Designing a minibinder for a LexA repressor DNA-binding domain-containing protein

The target is a LexA repressor DNA-binding domain-containing protein from Pseudomonadota.

Target sequence: MSGTLMMSQKQIAIIRAIMRGNAEGDFVDLDELLKLLPYTTTKQSLQFSIRALIKHGLIEKRPREVRRGRARRVLAPTLLAYRLMGEGIPGT

Starting binder sequence: SKKEDERLQKEFYKAEEKMEDILLQEPSKEKVKEIKKAIKEVEKLIKKAKKSGSKKAKALLKEIEDSRANLEANLKEVIKILKSQ

Here is the predicted structure of the unmutated complex.
Amino acid sequence: MSGTLMMSQKQIAIIRAIMRGNAEGDFVDLDELLKLLPYTTTKQSLQFSIRALIKHGLIEKRPREVRRGRARRVLAPTLLAYRLMGEGIPGT
Amino acid sequence: SKKEDERLQKEFYKAEEKMEDILLQEPSKEKVKEIKKAIKEVEKLIKKAKKSGSKKAKALLKEIEDSRANLEANLKEVIKILKSQ
Repeated sequence: MSGTLMMSQKQIAIIRAIMRGNAEGDFVDLDELLKLLPYTTTKQSLQFSIRALIKHGLIEKRPREVRRGRARRVLAPTLLAYRLMGEGIPGT
Repeated sequence: SKKEDERLQKEFYKAEEKMEDILLQEPSKEKVKEIKKAIKEVEKLIKKAKKSGSKKAKALLKEIEDSRANLEANLKEVIKILKSQ
């Protein structure tokens, strides 16, 4: 295990929440994710964490979808995230 | 008026889409410029919401002010990161 890919407990919780998805079985937007996390945080702090996870190739942006009357950015895990978290890789 | 409040809401939502994309970018001088521009746009929306004074405009004003606070917090963080490089 490389020291260059150490994930915090918050980062792990974020990836797990994104993998779990929303109640409809879809990938989450930022507002849904904020409510699904097992800890209290701010939107700014979560945005910072999401930027880092995107930079590390663990989370990717998906096309916007209309949700609750607004076009929302959707977030999905990457194949690397599934591998690191020990989950099955979708579509394999 | 109801039409003016709807126009304001649509304008704010469009601005929020741009802000979301900007805030997910890597730190850079360009990002700082974009965040500052977004703050100026949000301040104009705040003024418009205050002029209306309707119940819908007051609720929207709270959302717009929260968005400004988020932009300001992100601006400070991005500047801090750039100074540390």

All structures here are computer models, and the effects on binding are estimates that no experiment has tested.

Q: What do F12->Y, Q25->E and V32->A do to the starting binder?

A: The design is predicted to bind much more tightly, and all three changes carry forward. Binder positions 12 and 25 still only graze target R70 and R51, respectively, and position 32 stays off the interface. The gains appear elsewhere on the binder's first helix: Y13 hydrogen-bonds to target R70, while E16 and E20 form salt bridges with target R72. Added negative charge may suit this arginine-rich surface, but no single change can be credited.

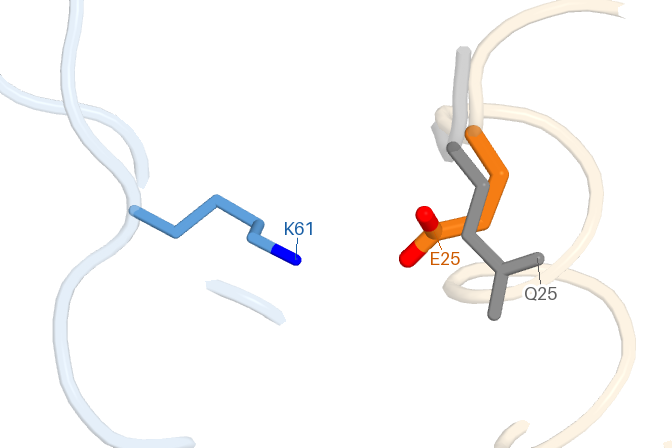
Binder Q25->E near target K61, with the old side chain gray, the new one orange and target residues blue. Only one of the repeated predictions is pictured each time, with dashes for its possible hydrogen bonds; only those that persist from model to model count as bonds in the text.

Q: How does the best design so far respond to E17->R, D21->S and E26->R?

A: Predicted binding is much weaker, so the changes are dropped. Binder E17 had lain against target R64 and A71, D21 had paired with target R64 and R73, and E26 with target K55. The variant has no reliable modeled pose. Removing acids and bringing arginines toward a positive surface probably turns attraction into repulsion.

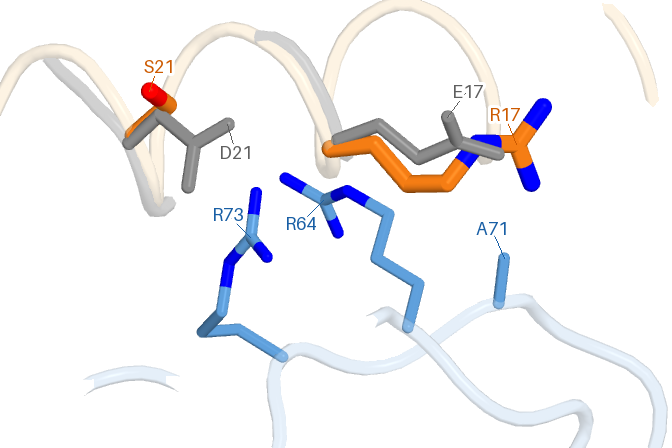
Binder E17->R and D21->S, overlaid on the earlier pose, with target R64, A71 and R73.

Q: What follows from E25->K, S52->L, A59->K and E72->K?

A: This design is predicted to bind much more weakly and is set aside. Binder K25 brushes target R51 as E25 did, and the other changed positions have no lasting target contact. Yet binder E16 and E20 lose their salt bridges to target R72. The binder's added positive charge may be responsible, though local contacts do not settle it.

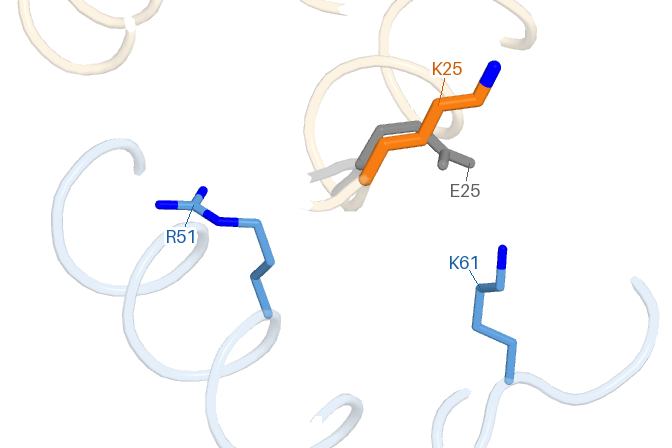
Binder E25->K near target R51 and K61.

Q: Suppose the changes are Y13->K, E16->Q and E26->D. What happens?

A: The binder is expected to bind much more weakly, and none is kept. Binder Y13 had rested on target R70 and hydrogen-bonded to it, E16 had bridged target R70 and R72, and E26 had contacted target R51 and K55. No dependable pose emerges. Placing lysine beside target R70 while neutralizing that arginine's acidic partner is a plausible cause.

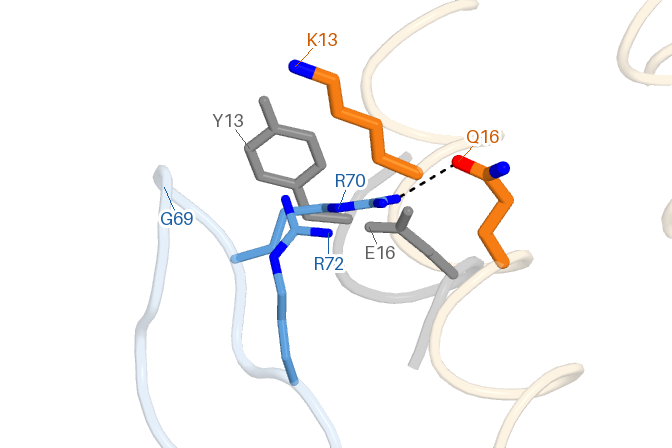
Binder E16->Q and Y13->K with target G69, R70 and R72.

Q: What is the effect of A32->V, R68->L, E77->D and S84->A?

A: Together they are predicted to tighten binding, giving a new best design so far, with valine restored at 32. Only binder position 77, on the third helix, contacts the target: its glutamate lay against target F48, whereas the shorter aspartate hydrogen-bonds to target Q44. Binder E26 meanwhile eases off target R51. The new bond may help, as may shedding the positive charge at 68, but their effects cannot be separated.

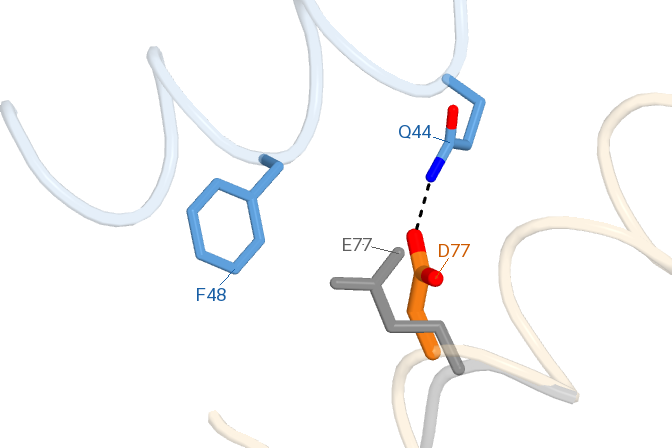
Binder E77->D with target Q44 and F48.

Q: How does a design with E17->L, D21->F and E63->S fare?

A: It is predicted to bind much more weakly, with no trustworthy pose, and is discarded. Binder D21 had formed salt bridges with target R64 and R73, and E63, on the third helix, with target R70. Binder E17 had hydrogen-bonded to target R64 through backbone. Neutral side chains cannot supply the charge pairing, which suggests that hydrophobic bulk is a poor substitute here.

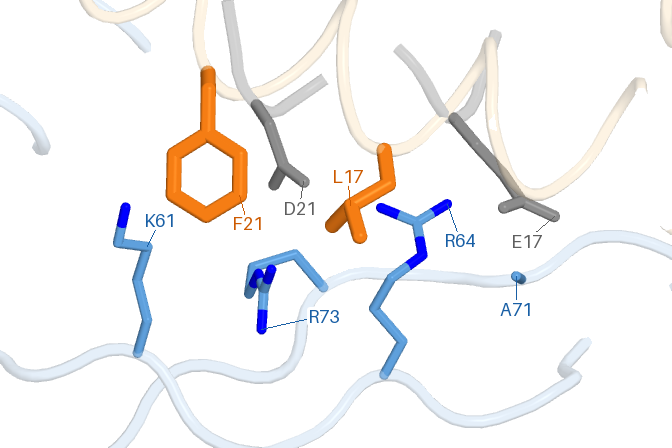
Binder E17->L and D21->F with target K61, R64, A71 and R73.

Q: What about E17->K, E20->A, E63->I and D77->V?

A: Much weaker binding is predicted, and the best design so far stands. Besides changing binder E17 and E63, this removes E20, which paired with target R64 and hydrogen-bonded to the backbone of target R73, and D77, the partner of target Q44. The model cannot place this binder with confidence, probably because acids vanish from both ends of the interface.

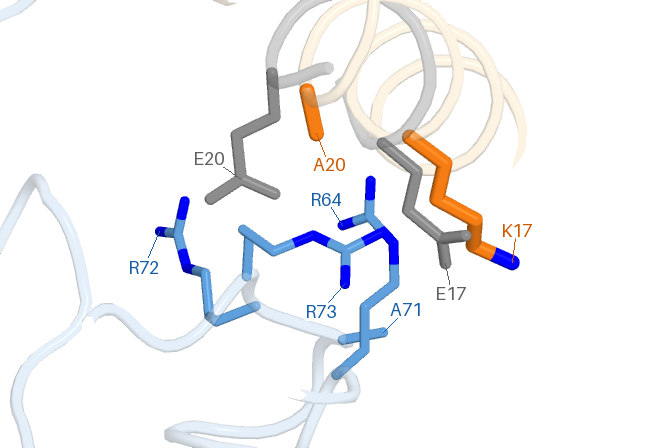
Binder E20->A and E17->K, superimposed on the earlier pose, with target R64, A71, R72 and R73.

Q: What does L24->F do alone?

A: The design is predicted to bind much more weakly, so leucine stays. Binder L24, late in the first helix, sits against target I50. Phenylalanine touches both I50 and Q47 of the target, but binder N74 loses its hydrogen bond to that Q47. The larger, rigid ring seems to crowd a neighboring polar interaction.

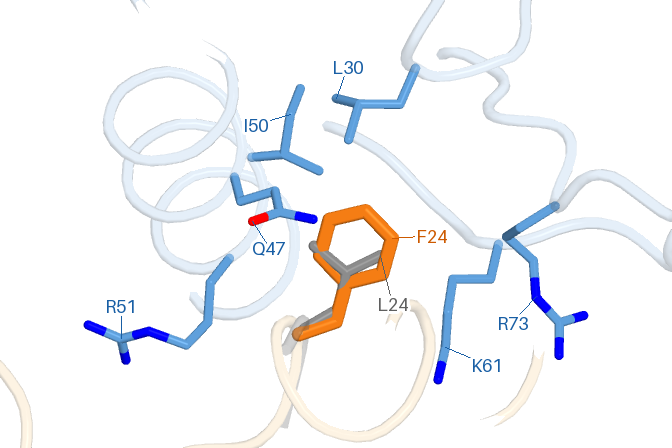
Binder L24->F among target Q47, I50, R51 and R73.

Q: And what does E63->R do alone?

A: Predicted binding becomes much weaker, and glutamate is retained. The salt bridge from binder E63 to target R70 gives way to like charges at close range. Binder Y13 also loses its hydrogen bond to target R70, and E16 its bridge to target R72. Glutamate probably helps hold R70 where the first helix can engage it, consistent with the earlier designs lacking this acid.

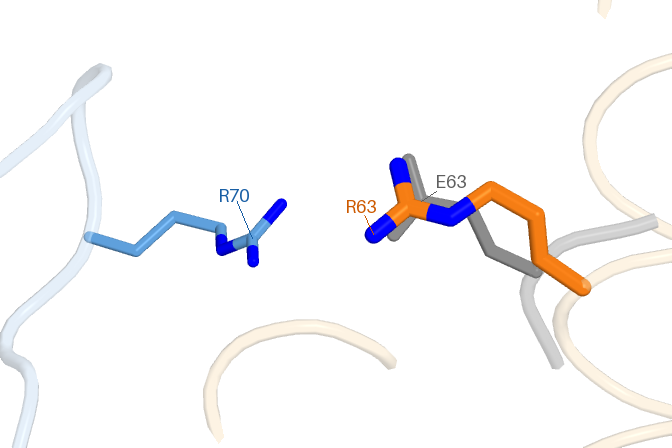
Binder E63->R beside target R70.

Q: What comes of E16->F, E17->Q and D77->E?

A: The variant is predicted to bind much more weakly and is not kept. It adopts a different pose: binder positions 16 and 17 leave the target's arginines, with F16 meeting target S45 and F48, and Q17 also meeting F48. Binder position 77 trades target Q44 for M6. Losing the first-helix acids likely undermines the original placement.

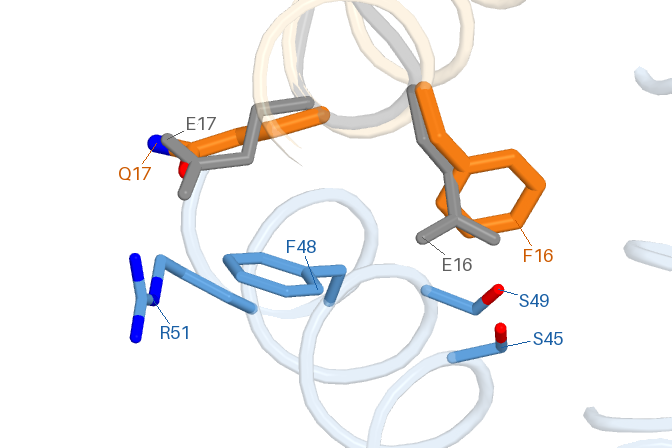
Binder E16->F and E17->Q near target S45 and F48, with the old binder laid onto the new pose.

Q: How do E20->D, L24->Y and E26->R affect the binder?

A: They are expected to weaken binding greatly and are left behind. No reliable pose is found. Aspartate keeps the charge of binder E20 but may not reach target R64 and R73. Tyrosine puts another ring where binder L24 met target I50, and arginine at loop position 26 adds positive charge near target R51 and K55. Any of these could contribute.

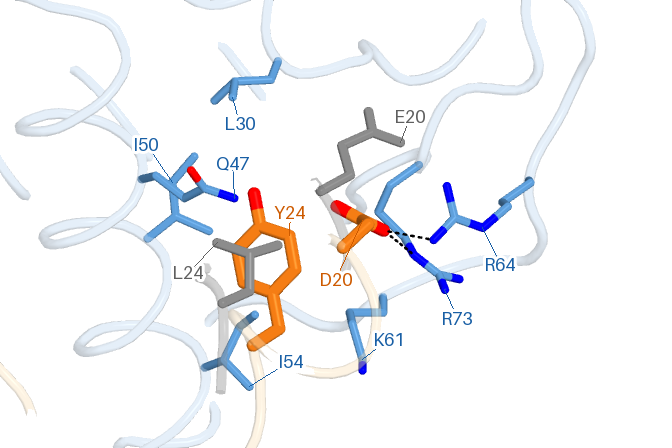
Binder L24->Y and E20->D with target Q47, I50, R64 and R73.

Q: What happens with Y13->N?

A: The design is predicted to bind more weakly, so tyrosine remains. Asparagine still touches and hydrogen-bonds to target R70, and adds a bond to the backbone of target G69. Binder E17 gains a hydrogen bond to the backbone of target A71, but E16 loses its salt bridges to target R70 and R72. The tyrosine ring may support an arginine arrangement worth more than the new hydrogen bonds.

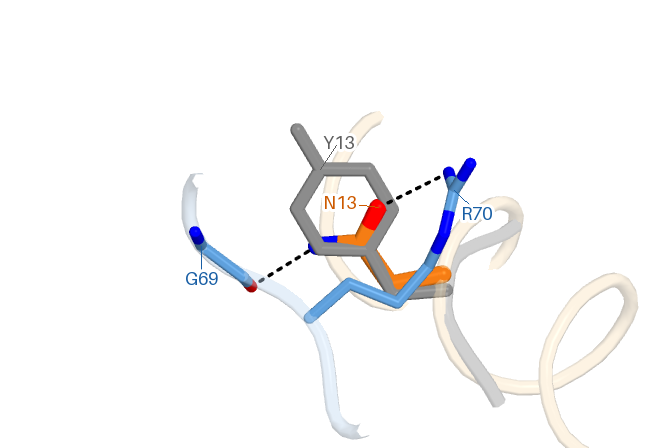
Binder Y13->N with target G69 and R70.

Q: What is the result of P27->V?

A: Tighter binding is predicted, and this becomes the best design so far. In the loop after the binder's first helix, proline lay against target R51, which valine only skims. Target R51 now hydrogen-bonds to binder N74 and the backbone of binder L23, while binder L24 gains contact with target Q47. Binder E16 also no longer sits close to the like-charged target D31. Replacing proline may let the loop and R51 settle into a better fit.

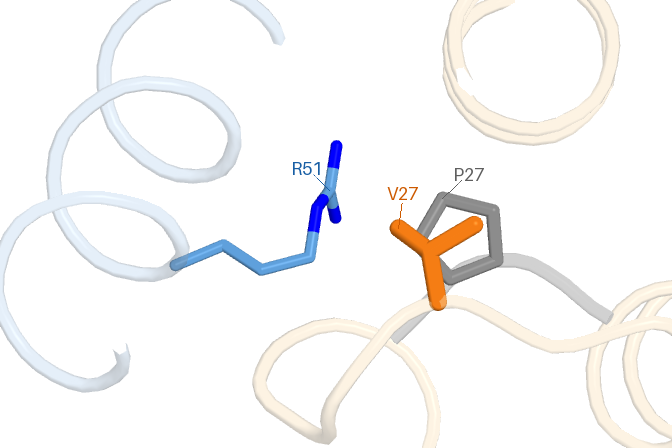
Binder P27->V beside target R51.

Q: Where do Y13->L, L23->F and V27->S lead?

A: This binder is predicted to bind much more weakly, and the changes are dropped. Binder L13 still lies on target R70, and S27 still skims target R51. However, binder F23 presses on target Q47 and lacks the backbone bond to R51. Binder L24 loses target Q47, and D77 loses target Q44 and F48. Crowding by the new ring is possible, but it is not tested alone.

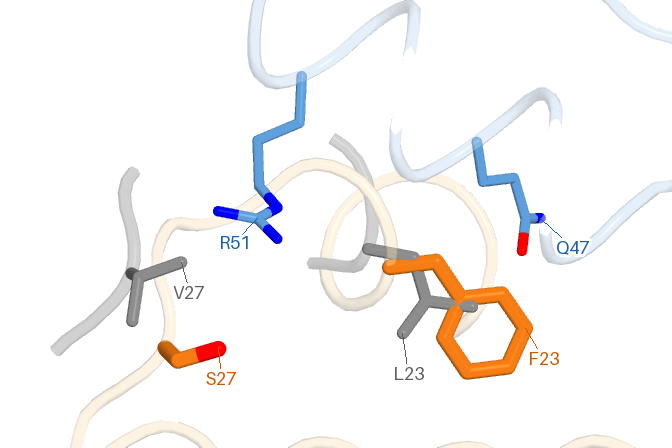
Binder L23->F and V27->S with target Q47 and R51.

Q: What is the outcome of D21->W, L24->E, E25->W and N74->Y?

A: Predicted binding is much weaker, and the design is set aside. Its pose is too uncertain to interpret. Tryptophan cannot reproduce the salt bridges of binder D21 with target R64 and R73, glutamate brings charge toward hydrophobic target I50, and tyrosine is probably too bulky to bond with target Q47 and R51 as binder N74 did.

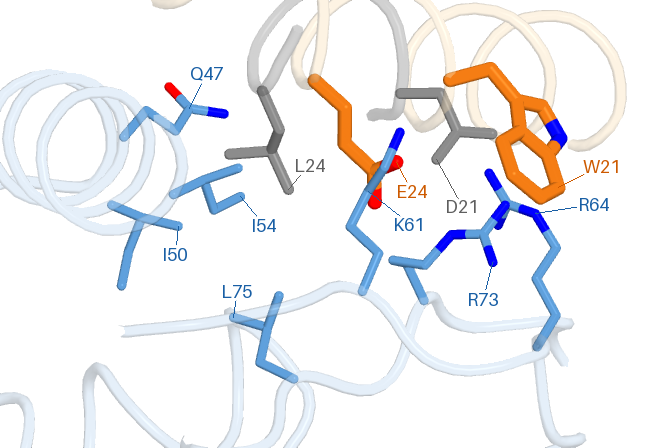
Binder L24->E and D21->W, overlaid on the earlier pose, with target Q47, I50, R64 and R73.

Q: What does K36->E do?

A: Predicted binding is about the same, and lysine stays. Neither side chain at this site on the binder's second helix makes lasting target contact. Added negative charge apparently does not help everywhere.

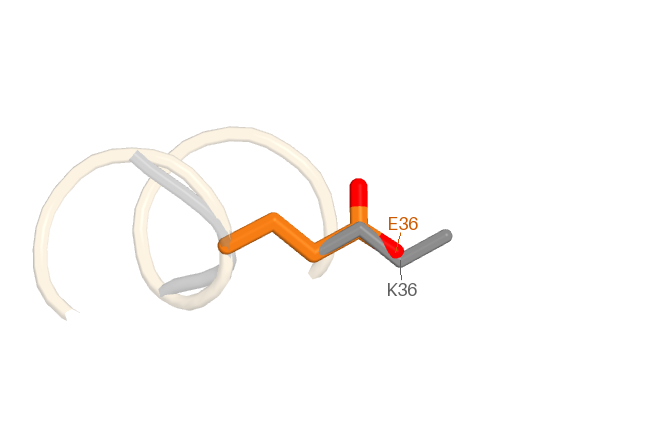
Binder K36->E, with no target residue close enough to draw.

Q: How does the binder respond to M19->Q?

A: It is predicted to bind much more weakly, so methionine is kept. Neither residue steadily touches the target, yet the pose shifts, separating binder L24 from target Q47 and binder N74 from target R51. Methionine may support the binder's own helix packing, an indirect role that these contacts cannot confirm.

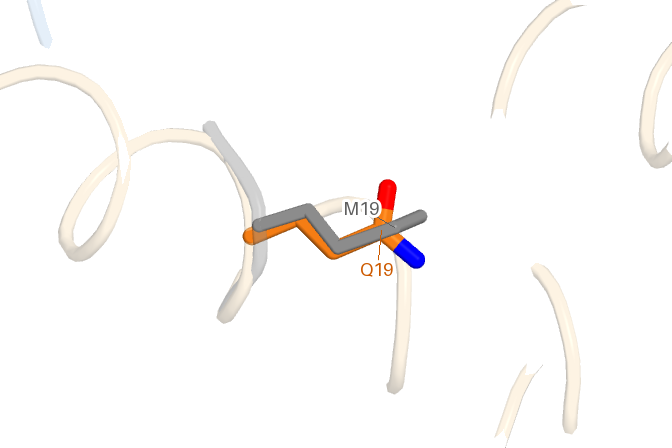
Binder M19->Q, with the old binder laid onto the new pose and no target residue near enough to show.

Q: What about K37->A?

A: The design is expected to bind about as tightly as before, and the change is not adopted. Binder position 37, also on the second helix, stays clear of the target with either side chain.

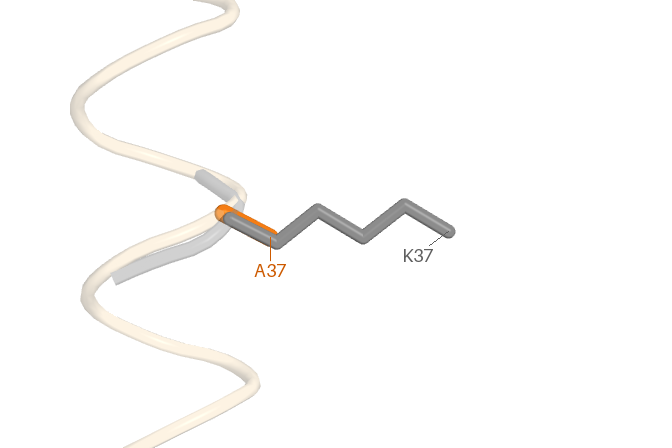
Binder K37->A, with no target residue within drawing range.

The best design overall carries F12->Y, Q25->E, P27->V, R68->L, E77->D and S84->A. It has a confidently modeled interface and is predicted to bind much more tightly than the starting binder.

Final binder sequence: SKKEDERLQKEYYKAEEKMEDILLEEVSKEKVKEIKKAIKEVEKLIKKAKKSGSKKAKALLKEIEDSLANLEANLKDVIKILKAQ

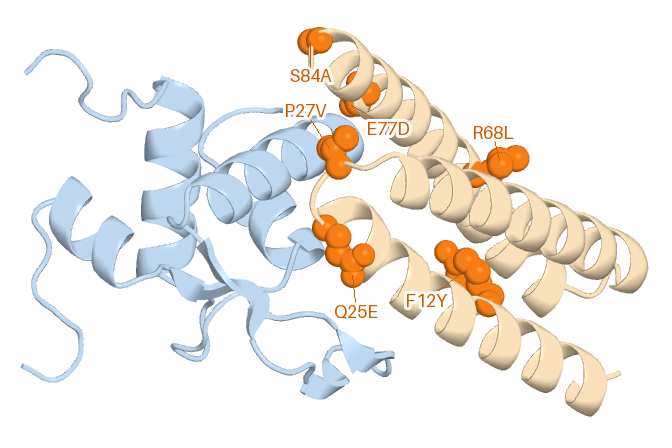
The whole final complex, with the target pale blue, the binder pale orange and side chains that differ from the start as orange spheres.

For this target, the predictions favor an acidic binder face, with E16, E17, E20, D21 and E63 against target R64, R70, R72 and R73, and an aromatic Y13 resting on R70. Among these acids, only E63 is changed alone, so evidence for the others is collective. At the target's helix, they favor leucine at binder 24 against I50, compact polar N70 and N74 bonding to Q47, and D77 bonding to Q44, with binder I81 against F48. Valine is preferred to proline at binder 27, where target R51 can then reach binder N74 and the L23 backbone.

The predictions argue against positive charge facing the target's arginines, against stripping away the binder's interface acids, and against aromatic bulk at binder 24 and possibly 23. They also favor keeping binder M19, although it makes no steady contact with the target.